User: What surface does this antibody Fv cover on its target, N-acetylglutamate synthase from Bacteroidota?

Target: MEPEINYHNKQFRVVFNSSAGEVDAGLVFTYRQNRHILTCSYAGGTILQGFILGKIDPANGNLDFVYQQINSAGVLSSGTCHSVPKVLPSGKLQLYESWKWTFGRSGKGTSILEEI

Starting design: VH: DVQLQESGPSLVKPSQTLSLTCSVTGDLRTFDGLSWIRKFPGNRLEYMGFVDDAFETYYNPSLKSRISITRDTSKNQYYLDLNSVTTEDTATYYCANLTLDYWGQGTLVTVSA VL: DIVLTQSPATLSVTPGNSVSLSCRASQSISDYLHWYQQKSHESPRLLIKYATTKESGIPSRFSGSGSGTDFTLSINSVETEDFGMYFCQQSYQFPLTFGGGTKLEIK

This is the structural model for those sequences.
């Protein structure tokens, strides 16, 4: 039997984002999981405050979530994200994400997060 | 795992377009984009750019809009086009994933009259 | 562009001795610095990511240190298989850039 992916209390850093071409070195996502519901409150870099609410596919660990945030310039924005986990040889996770803005900003892209 | 393989001509004449293909095989569920890098004679490495699965691209400004990176998802192939080449574009060309964790074998392209 | 300056350009060492390779960034890049080894006729091999984290399968004699602008790759007790080129690479901002390399050769 293969273990279900557990996101609870795992921390992630951004290692790639196609939008700006820069990584936000101060941004860390600490995920919380309650059954198949994913939540995260995040801040760092230019993000004053952000929130994730999503669901976890129990069959494969995929995440589908909405996010909303306000940045240091006072811009309020939100988007959606589909996230696919990969388990590294170390046992840590990488998350392969396809995101798009739905409010306040426009555009779409990809990002990669890695468990700290 | 994912395997990357560069292919294309080894000799290109000045002023022509250098066109290369990177074929991607293996477990593609977590492969979401591709980068191109080249290594000049004398061991200088230059990052050229990427394309991701959302078709967003980045091109190194040093290539002055001569570069195009594209993909064909039906064939799991990625393409590099570099226009108006000169002998200074002679290099070994590599494809790699977005974070440069793993690379293809590289293919030497010589630009010569 | 962020410039990475590697020194020395060439490092001659007798197998069994230890060495340190330097990489200096033109601005702070936090820990977004990675080390590669490239042997003749091979593609680059990632050794260390994020300044200190060894990739799976990399021998324990390799280690990385530093943050900000100054980074070091250390090889304790160099073995004959370690000779070749070593590059640093930053992922702090695009374009990604590489150092000019250090050639590690037998003395």
């Amino acid at each position: 039997m293969e273990p279900e992916i557990n996101y609870h209390n795992k921390q992630f850093r951004v290692v790639f984002n196609s939008s700006a071409g820069e990584v936000d070195a101060g941004l860390v996502f600490t995920y919380r999981q309650n059954r198949h519901i994913l939540t995260c409150s995040y801040a760092g870099g230019t993000i004053l405050q952000g929130f994730i609410l999503g669901k976890i596919d129990p069959a494969n660990g995929n995440l589908d979530f909405v996010y909303q945030q306000i940045n240091s310039a006072g811009v309020l924005s939100s988007g959606t994200c589909h996230s696919v986990p990969k388990v590294l040889p170390s046992g840590k996770l990488q998350l392969y994400e396809s995101w798009k803005w739905t409010f306040g900003r426009s555009g779409k892209g990809t990002s990669i997060l890695e468990e700290i | 795992d994912v395997q990357l393989q560069e292919s294309g001509p080894s000799l290109v004449k000045p002023s022509q377009t250098l066109s290369l293909t990177c074929s991607v095989t293996g477990d593609l569920r977590t492969f979401d984009g591709l980068s191109w890098i080249r290594k000049f004679p004398g061991n200088r490495l230059e990052y050229m750019g990427f394309v991701d699965d959302a078709f967003e691209t980045y091109y190194n400004p040093s290539l002055k809009s001569r570069i195009s990176i594209t993909r064909d998802t039906s064939k799991n192939q990625y393409y590099l086009d570099l226009n108006s080449v000169t002998t200074e574009d002679t290099a070994t060309y590599y494809c790699a994933n977005l974070t440069l964790d793993y690379w293809g074998q590289g293919t030497l392209v010589t630009v010569s009259a | 562009d962020i410039v990475l300056t590697q020194s020395p350009a060439t490092l001659s060492v007798t197998p069994g001795n230890s060495v340190s390779l330097s990489c200096r960034a033109s601005q702070s890049i936090s820990d977004y610095l990675h080390w590669y080894q490239q042997k003749s006729h091979e593609s680059p091999r990632l050794l260390i990511k994020y300044a200190t984290t060894k990739e799976s399968g990399i021998p324990s004699r390799f280690s990385g240190s530093g943050s900000g602008t100054d980074f070091t790759l250390s090889i304790n007790s160099v073995e004959t298989e370690d000779f070749g080129m070593y590059f640093c690479q930053q992922s702090y901002q695009f374009p990604l850039t590489f150092g000019g390399g250090t050639k590690l050769e037998i003395k």

Advisor: It covers a face of strands and adjoining loops, where target Phe16 and Ile112 lie alongside polar Ser18 and Thr110 and charged Arg13 and Glu114. All structures and outcomes here are computed predictions about the interface, not measurements. Numbering is sequential along each chain. Binder residues carry VH or VL, and unmarked residues are the target's.

User: VL framework Lys49 forms a salt bridge with Glu114. What's the effect of p.Lys49Asn on binding?

Advisor: Negative, as predicted, so the starting design stays. The variant cannot be placed reliably, but short, neutral asparagine presumably forfeits the charge pairing.

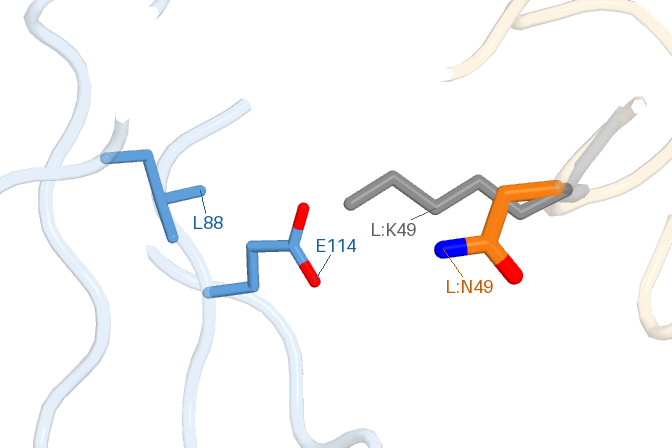
VL p.Lys49Asn is overlaid on the earlier pose near Leu88 and Glu114, with the old side chain gray, the new orange and target residues blue. Only one of the repeated predictions is pictured each time, with dashes for its possible hydrogen bonds; only those that persist from model to model count as bonds in the text.

User: VH Glu56 in CDR-H2 grazes Ser18, Lys108 and Gly109. Where does p.Glu56Val land relative to the start?

Advisor: Above it in the predictions, becoming the best design so far. Valine rests against Ser18, suggesting that a compact side chain fits better than a long, charged one.

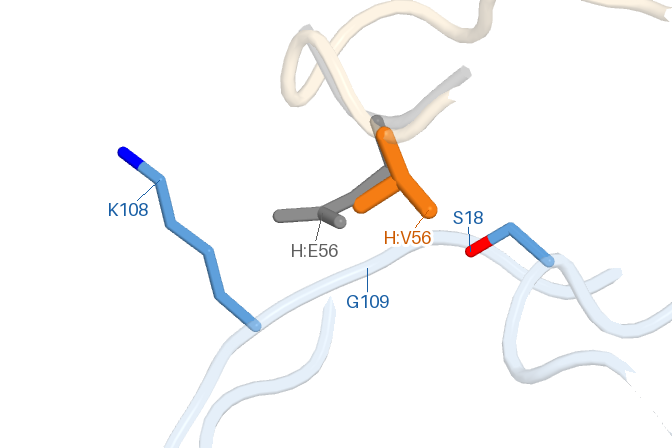
VH p.Glu56Val is shown with Ser18, Lys108 and Gly109.

User: VH Thr99 in CDR-H3 brushes Val15, Phe16 and Ile112. Does p.Thr99Trp cost us anything?

Advisor: Yes, much predicted binding is lost. No dependable pose emerges, and the indole may simply be too large.

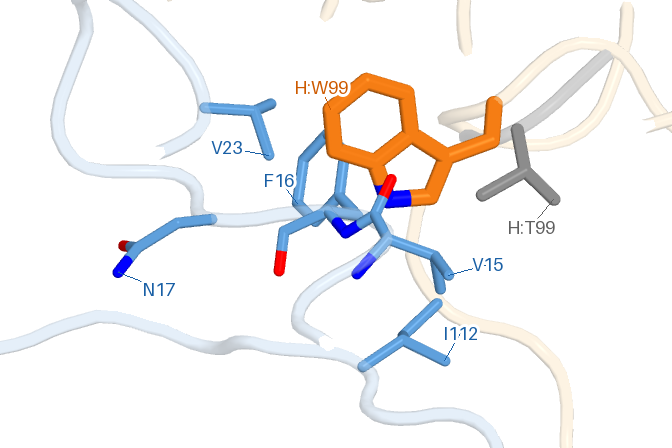
VH p.Thr99Trp is overlaid on the earlier pose near Val15, Phe16 and Ile112.

User: VH Phe50 contacts Phe16 and Ser18, and VH Asp52 hydrogen-bonds to Ser18 and Thr110. VL Tyr32 meets Arg13, Val23, Ala25 and the Val14 backbone. Assess VH p.Phe50Ser and p.Asp52His with VL p.Tyr32Met.

Advisor: They are expected to lose much affinity, and the binding geometry is uncertain. Aromatic packing and hydrogen bonds could both suffer, but no single edit can be blamed.

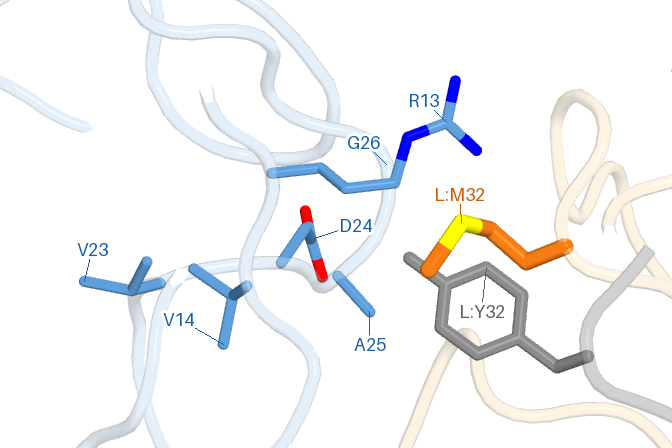
VL p.Tyr32Met is shown with Arg13, Val14, Val23 and Ala25.

User: VH Asp52 bonds to Ser18 and Thr110, VH Val56 touches Ser18, and VL Gln93 skims Gly21. Does combining VH p.Asp52Gln and p.Val56Leu with VL p.Gln93Leu enhance binding?

Advisor: No, it sharply reduces predicted binding, leaving no trustworthy pose. Longer CDR-H2 side chains might crowd Ser18, though this variant cannot separate the edits.

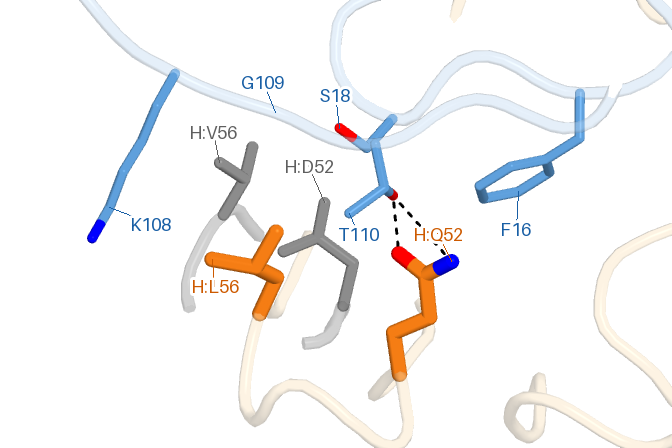
VH p.Asp52Gln and p.Val56Leu are shown with Ser18, Lys108 and Thr110.

User: In CDR-H2, VH Phe50 lies against Phe16 and Ser18, VH Asp53 grazes Thr110, and VH Tyr58 contacts Ala20. What's the joint effect of p.Phe50Asp, p.Asp53Tyr and p.Tyr58Ser?

Advisor: Strongly negative, by prediction. The contacts are unresolved, but replacing packed rings with small polar groups plausibly contributes.

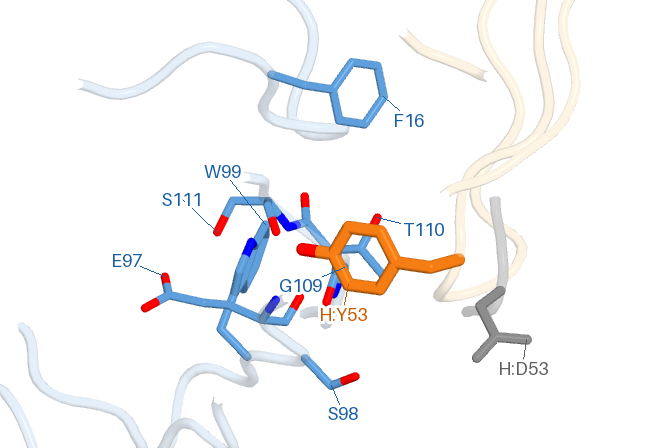
VH p.Asp53Tyr is overlaid on the earlier pose near Ser98, Gly109 and Thr110.

User: VL Asp31 in CDR-L1 makes a salt bridge with Arg13. Where does p.Asp31Asn land?

Advisor: Far below the best design so far, with no reliable predicted pose. Asparagine is nearly the same size, which points to the charge as what matters.

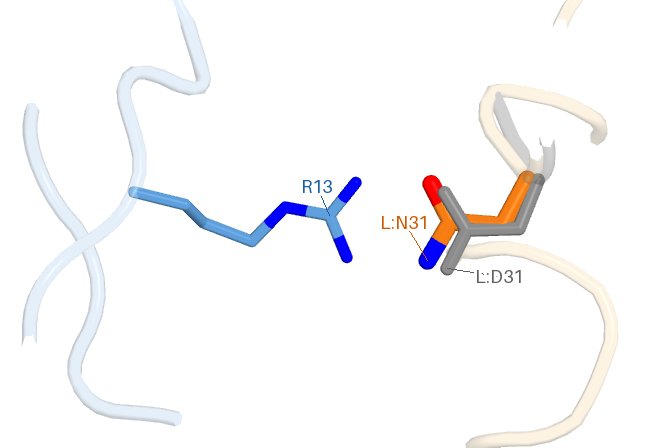
VL p.Asp31Asn is overlaid on the earlier pose near Arg13.

User: Neighboring VL Ser30 just reaches Ala25. Does p.Ser30Asp cost any binding?

Advisor: Yes, a large loss is predicted, and the placement is uncertain. Serine's faint contact does not explain so large an effect.

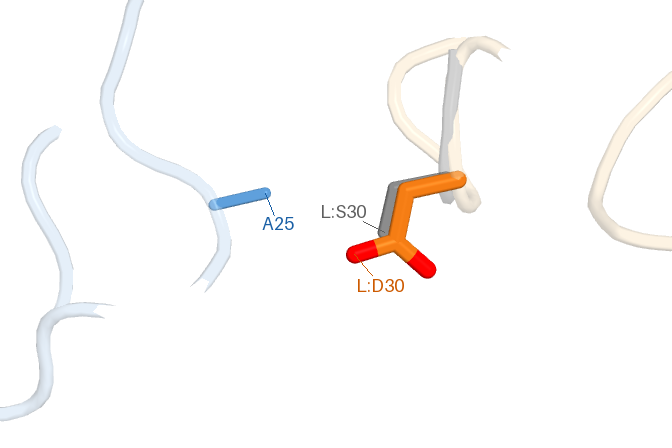
VL p.Ser30Asp is overlaid on the earlier pose near Ala25.

User: VH Phe50 sits against Phe16 and Ser18. Is p.Phe50Leu alone likely to gain or lose affinity?

Advisor: It is predicted to lose affinity. Leucine keeps Phe16 but misses Ser18, so the ring's reach seems useful. Elsewhere, VH Thr99 gains contact with Phe16, while VL Tyr50 loses Arg13.

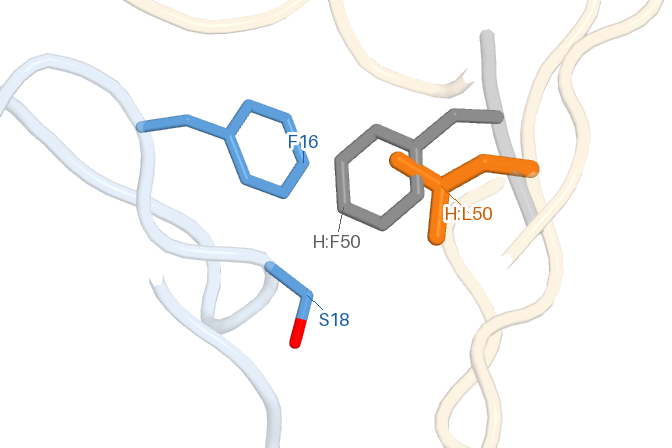
VH p.Phe50Leu is shown with Phe16 and Ser18.

User: VH Val56 rests on Ser18. Does p.Val56Leu by itself enhance binding?

Advisor: No, modelled binding falls steeply, without a settled pose. Valine outranks both leucine and glutamate, suggesting that its short, branched shape matters beyond hydrophobicity.

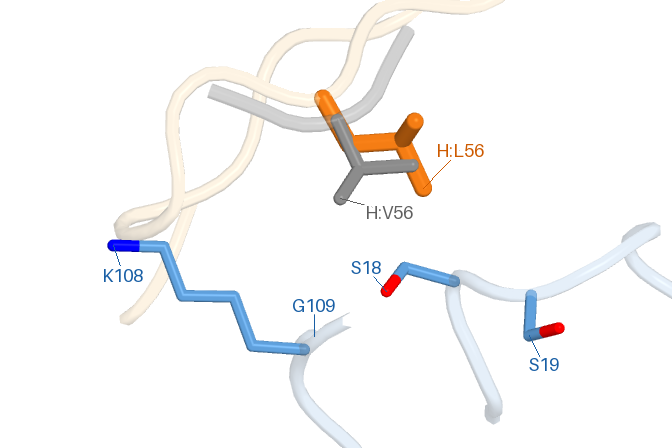
VH p.Val56Leu is shown with Ser18, Ser19, Lys108 and Gly109.

User: VL Phe94 in CDR-L3 now contacts Phe16 and Ala20. What's the effect of p.Phe94Arg?

Advisor: Strongly positive in the predictions, and it is carried forward. Arginine hydrogen-bonds to the Asn17 backbone, so a long donor may suit this strand's end better than a ring. The gain comes although VH Tyr58 loses Ala20 and VL Tyr32 loses its bond to the Val14 backbone.

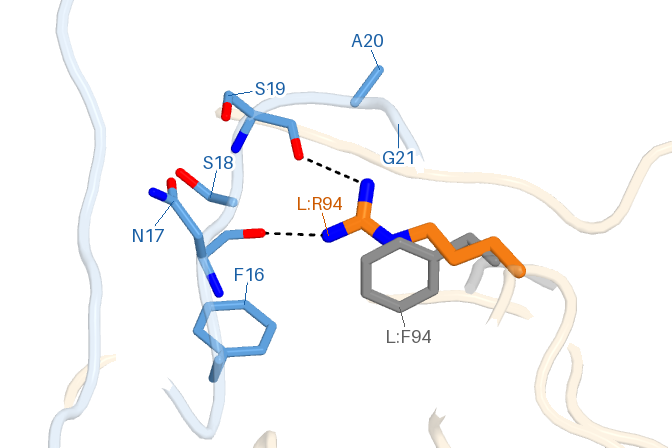
VL p.Phe94Arg is shown with Phe16, Asn17 and Ala20.

User: VH Ala54 in CDR-H2 nestles against Lys108 and Gly109. Where does p.Ala54His land?

Advisor: About on par in predicted binding, so alanine stays. Histidine keeps those contacts and hydrogen-bonds to Ser98 and Thr110, perhaps only repaying the cost of shedding water.

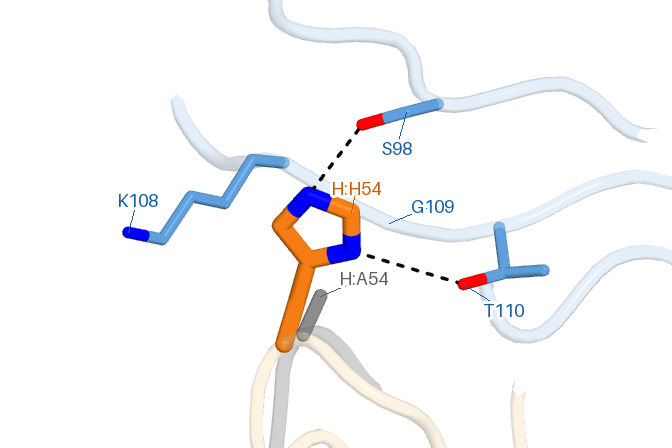
VH p.Ala54His is shown with Ser98, Lys108, Gly109 and Thr110.

User: VH Leu98 in CDR-H3 leans on Phe16. Does p.Leu98Tyr cost us anything?

Advisor: Yes, predicted binding drops greatly. Yet tyrosine contacts Phe16 and Ile112 and hydrogen-bonds to Thr110 and the Ser18 backbone, while VL gains contacts too. These do not explain the loss, though strain from fitting a larger, polar ring is possible.

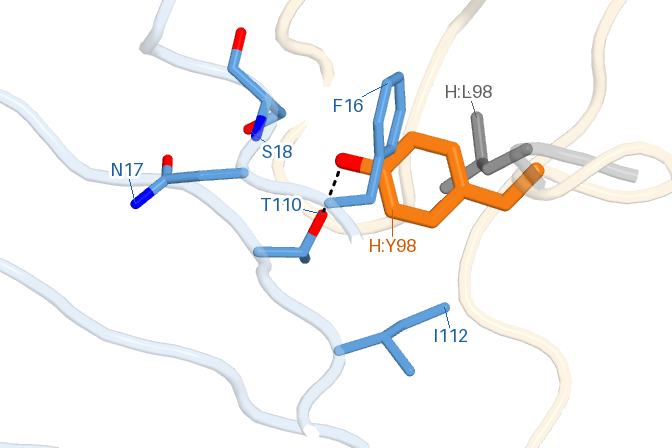
VH p.Leu98Tyr is shown with Phe16, Ser18, Thr110 and Ile112.

User: Assess VH p.Leu98Val, at that same contact with Phe16.

Advisor: Predicted affinity roughly holds, and leucine stays. Valine still reaches Phe16, and VH Asp32 gains a hydrogen bond to Thr110. A modest aliphatic side chain seems sufficient.

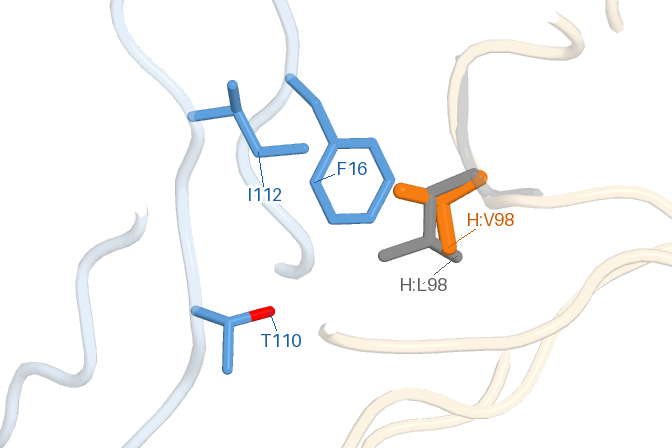
VH p.Leu98Val is shown with Phe16, Thr110 and Ile112.

User: VH Thr30 contacts Lys86 and Tyr96, VL Tyr92 pairs backbones with Val23, and VL Arg94 bonds to the Asn17 backbone. Does VH p.Thr30Ser with VL p.Tyr92Trp and p.Arg94Ser enhance binding?

Advisor: No, computed binding is much weaker, with no clear placement. Losing the arginine is a plausible cause, but the other edits may contribute.

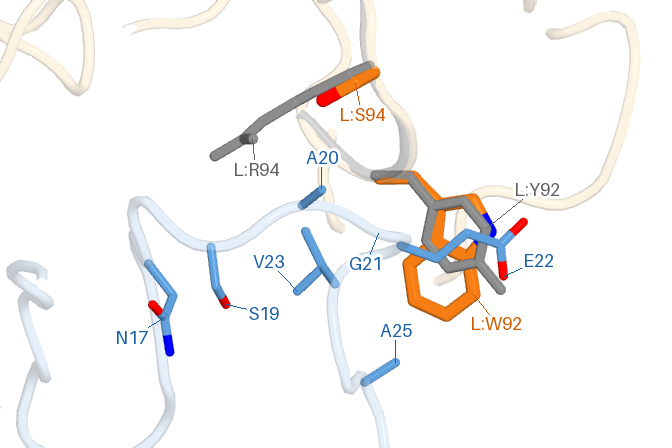
VL p.Tyr92Trp and p.Arg94Ser are overlaid on the earlier pose near Asn17, Glu22 and Val23.

User: VL Tyr92 in CDR-L3 makes that backbone hydrogen bond with Val23. What's the effect of p.Tyr92His?

Advisor: Neutral, by prediction, so tyrosine remains. Histidine keeps the backbone bond and adds a hydrogen bond to Glu22, while VL Tyr32 regains the Val14 backbone. Competition from water may make these additions worth little.

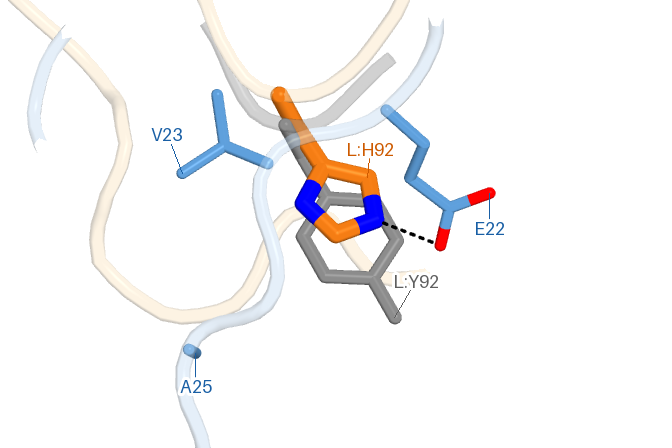
VL p.Tyr92His is shown with Glu22, Val23 and Ala25.

User: VH Asp32 in CDR-H1 lightly touches Tyr96, Thr110, Ser111 and Ile112. Where does p.Asp32Ser land against the best design so far?

Advisor: Above it in the predictions, and it is kept. Serine only skims Tyr96, Thr110 and Ile112, so contacts do not explain the gain. Removing a charge beside uncharged surface may help.

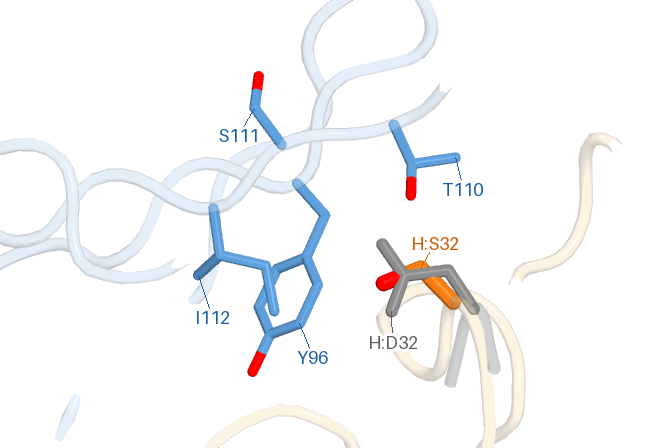
VH p.Asp32Ser is shown with Tyr96, Thr110, Ser111 and Ile112.

User: VH Phe55 has no lasting target contact, VH Thr99 now touches Val15, and VL Tyr32 meets Val23 and Ala25. Do VH p.Phe55Asp and p.Thr99Ile with VL p.Tyr32Arg cost anything?

Advisor: No, the variant gains predicted binding and is carried forward. VH Asp55 makes no consistent contact, and VH Ile99 brushes residues including Val15, Phe16 and Ile112. VL Arg32 touches Val23 and hydrogen-bonds to the Val14 backbone, despite the like charge of nearby Arg13. VH Tyr102 gains a hydrogen bond to Lys86. These bonds may help, but no edit can be credited individually.

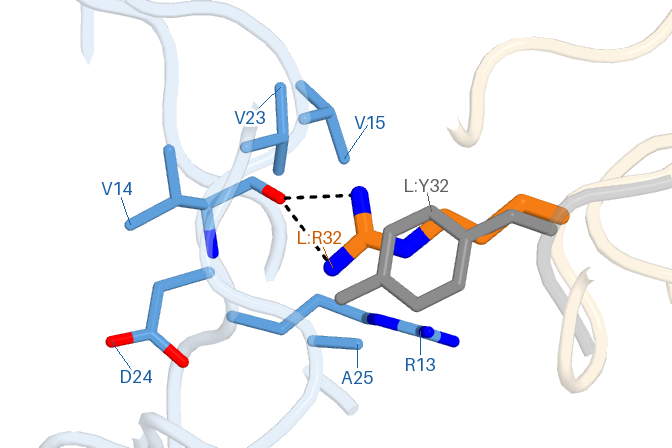
VL p.Tyr32Arg is shown with Arg13, Val14, Val23 and Ala25.

User: Which design is best overall?

Advisor: The one combining VH p.Asp32Ser, p.Phe55Asp, p.Glu56Val and p.Thr99Ile with VL p.Tyr32Arg and p.Phe94Arg. It ranks far above the start, with a confidently predicted interface.

Final design: VH: DVQLQESGPSLVKPSQTLSLTCSVTGDLRTFSGLSWIRKFPGNRLEYMGFVDDADVTYYNPSLKSRISITRDTSKNQYYLDLNSVTTEDTATYYCANLILDYWGQGTLVTVSA VL: DIVLTQSPATLSVTPGNSVSLSCRASQSISDRLHWYQQKSHESPRLLIKYATTKESGIPSRFSGSGSGTDFTLSINSVETEDFGMYFCQQSYQRPLTFGGGTKLEIK

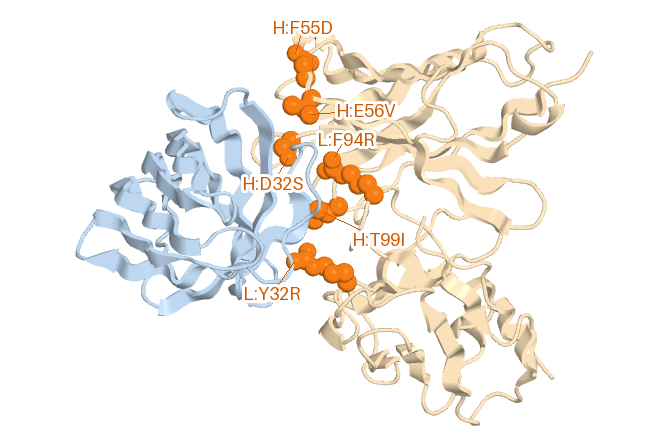
The final complex shows the target in pale blue, the binder in pale orange and side chains that differ from the start as orange spheres.

User: What does this target want from a binder?

Advisor: On VL, the predictions favor complementary charges, with VL Asp31 facing Arg13 and VL Lys49 facing Glu114, plus a long donor, VL Arg94, reaching the Asn17 backbone.

Around Phe16 and Ser18, they favor closely sized packing from aromatic VH Phe50, compact VH Val56, and leucine or valine at VH 98. Small, neutral VH Ser32 suits the surface by Thr110. VH Asp52 keeps its bonds to Ser18 and Thr110, and VH Thr30 its contact with Lys86 and Tyr96, though neither is edited alone.

They disfavor neutralizing those salt bridges, aspartate at VL 30, leucine at VH 56, and large aromatics at VH 98 or 99. Extra contacts alone do not ensure better predicted binding.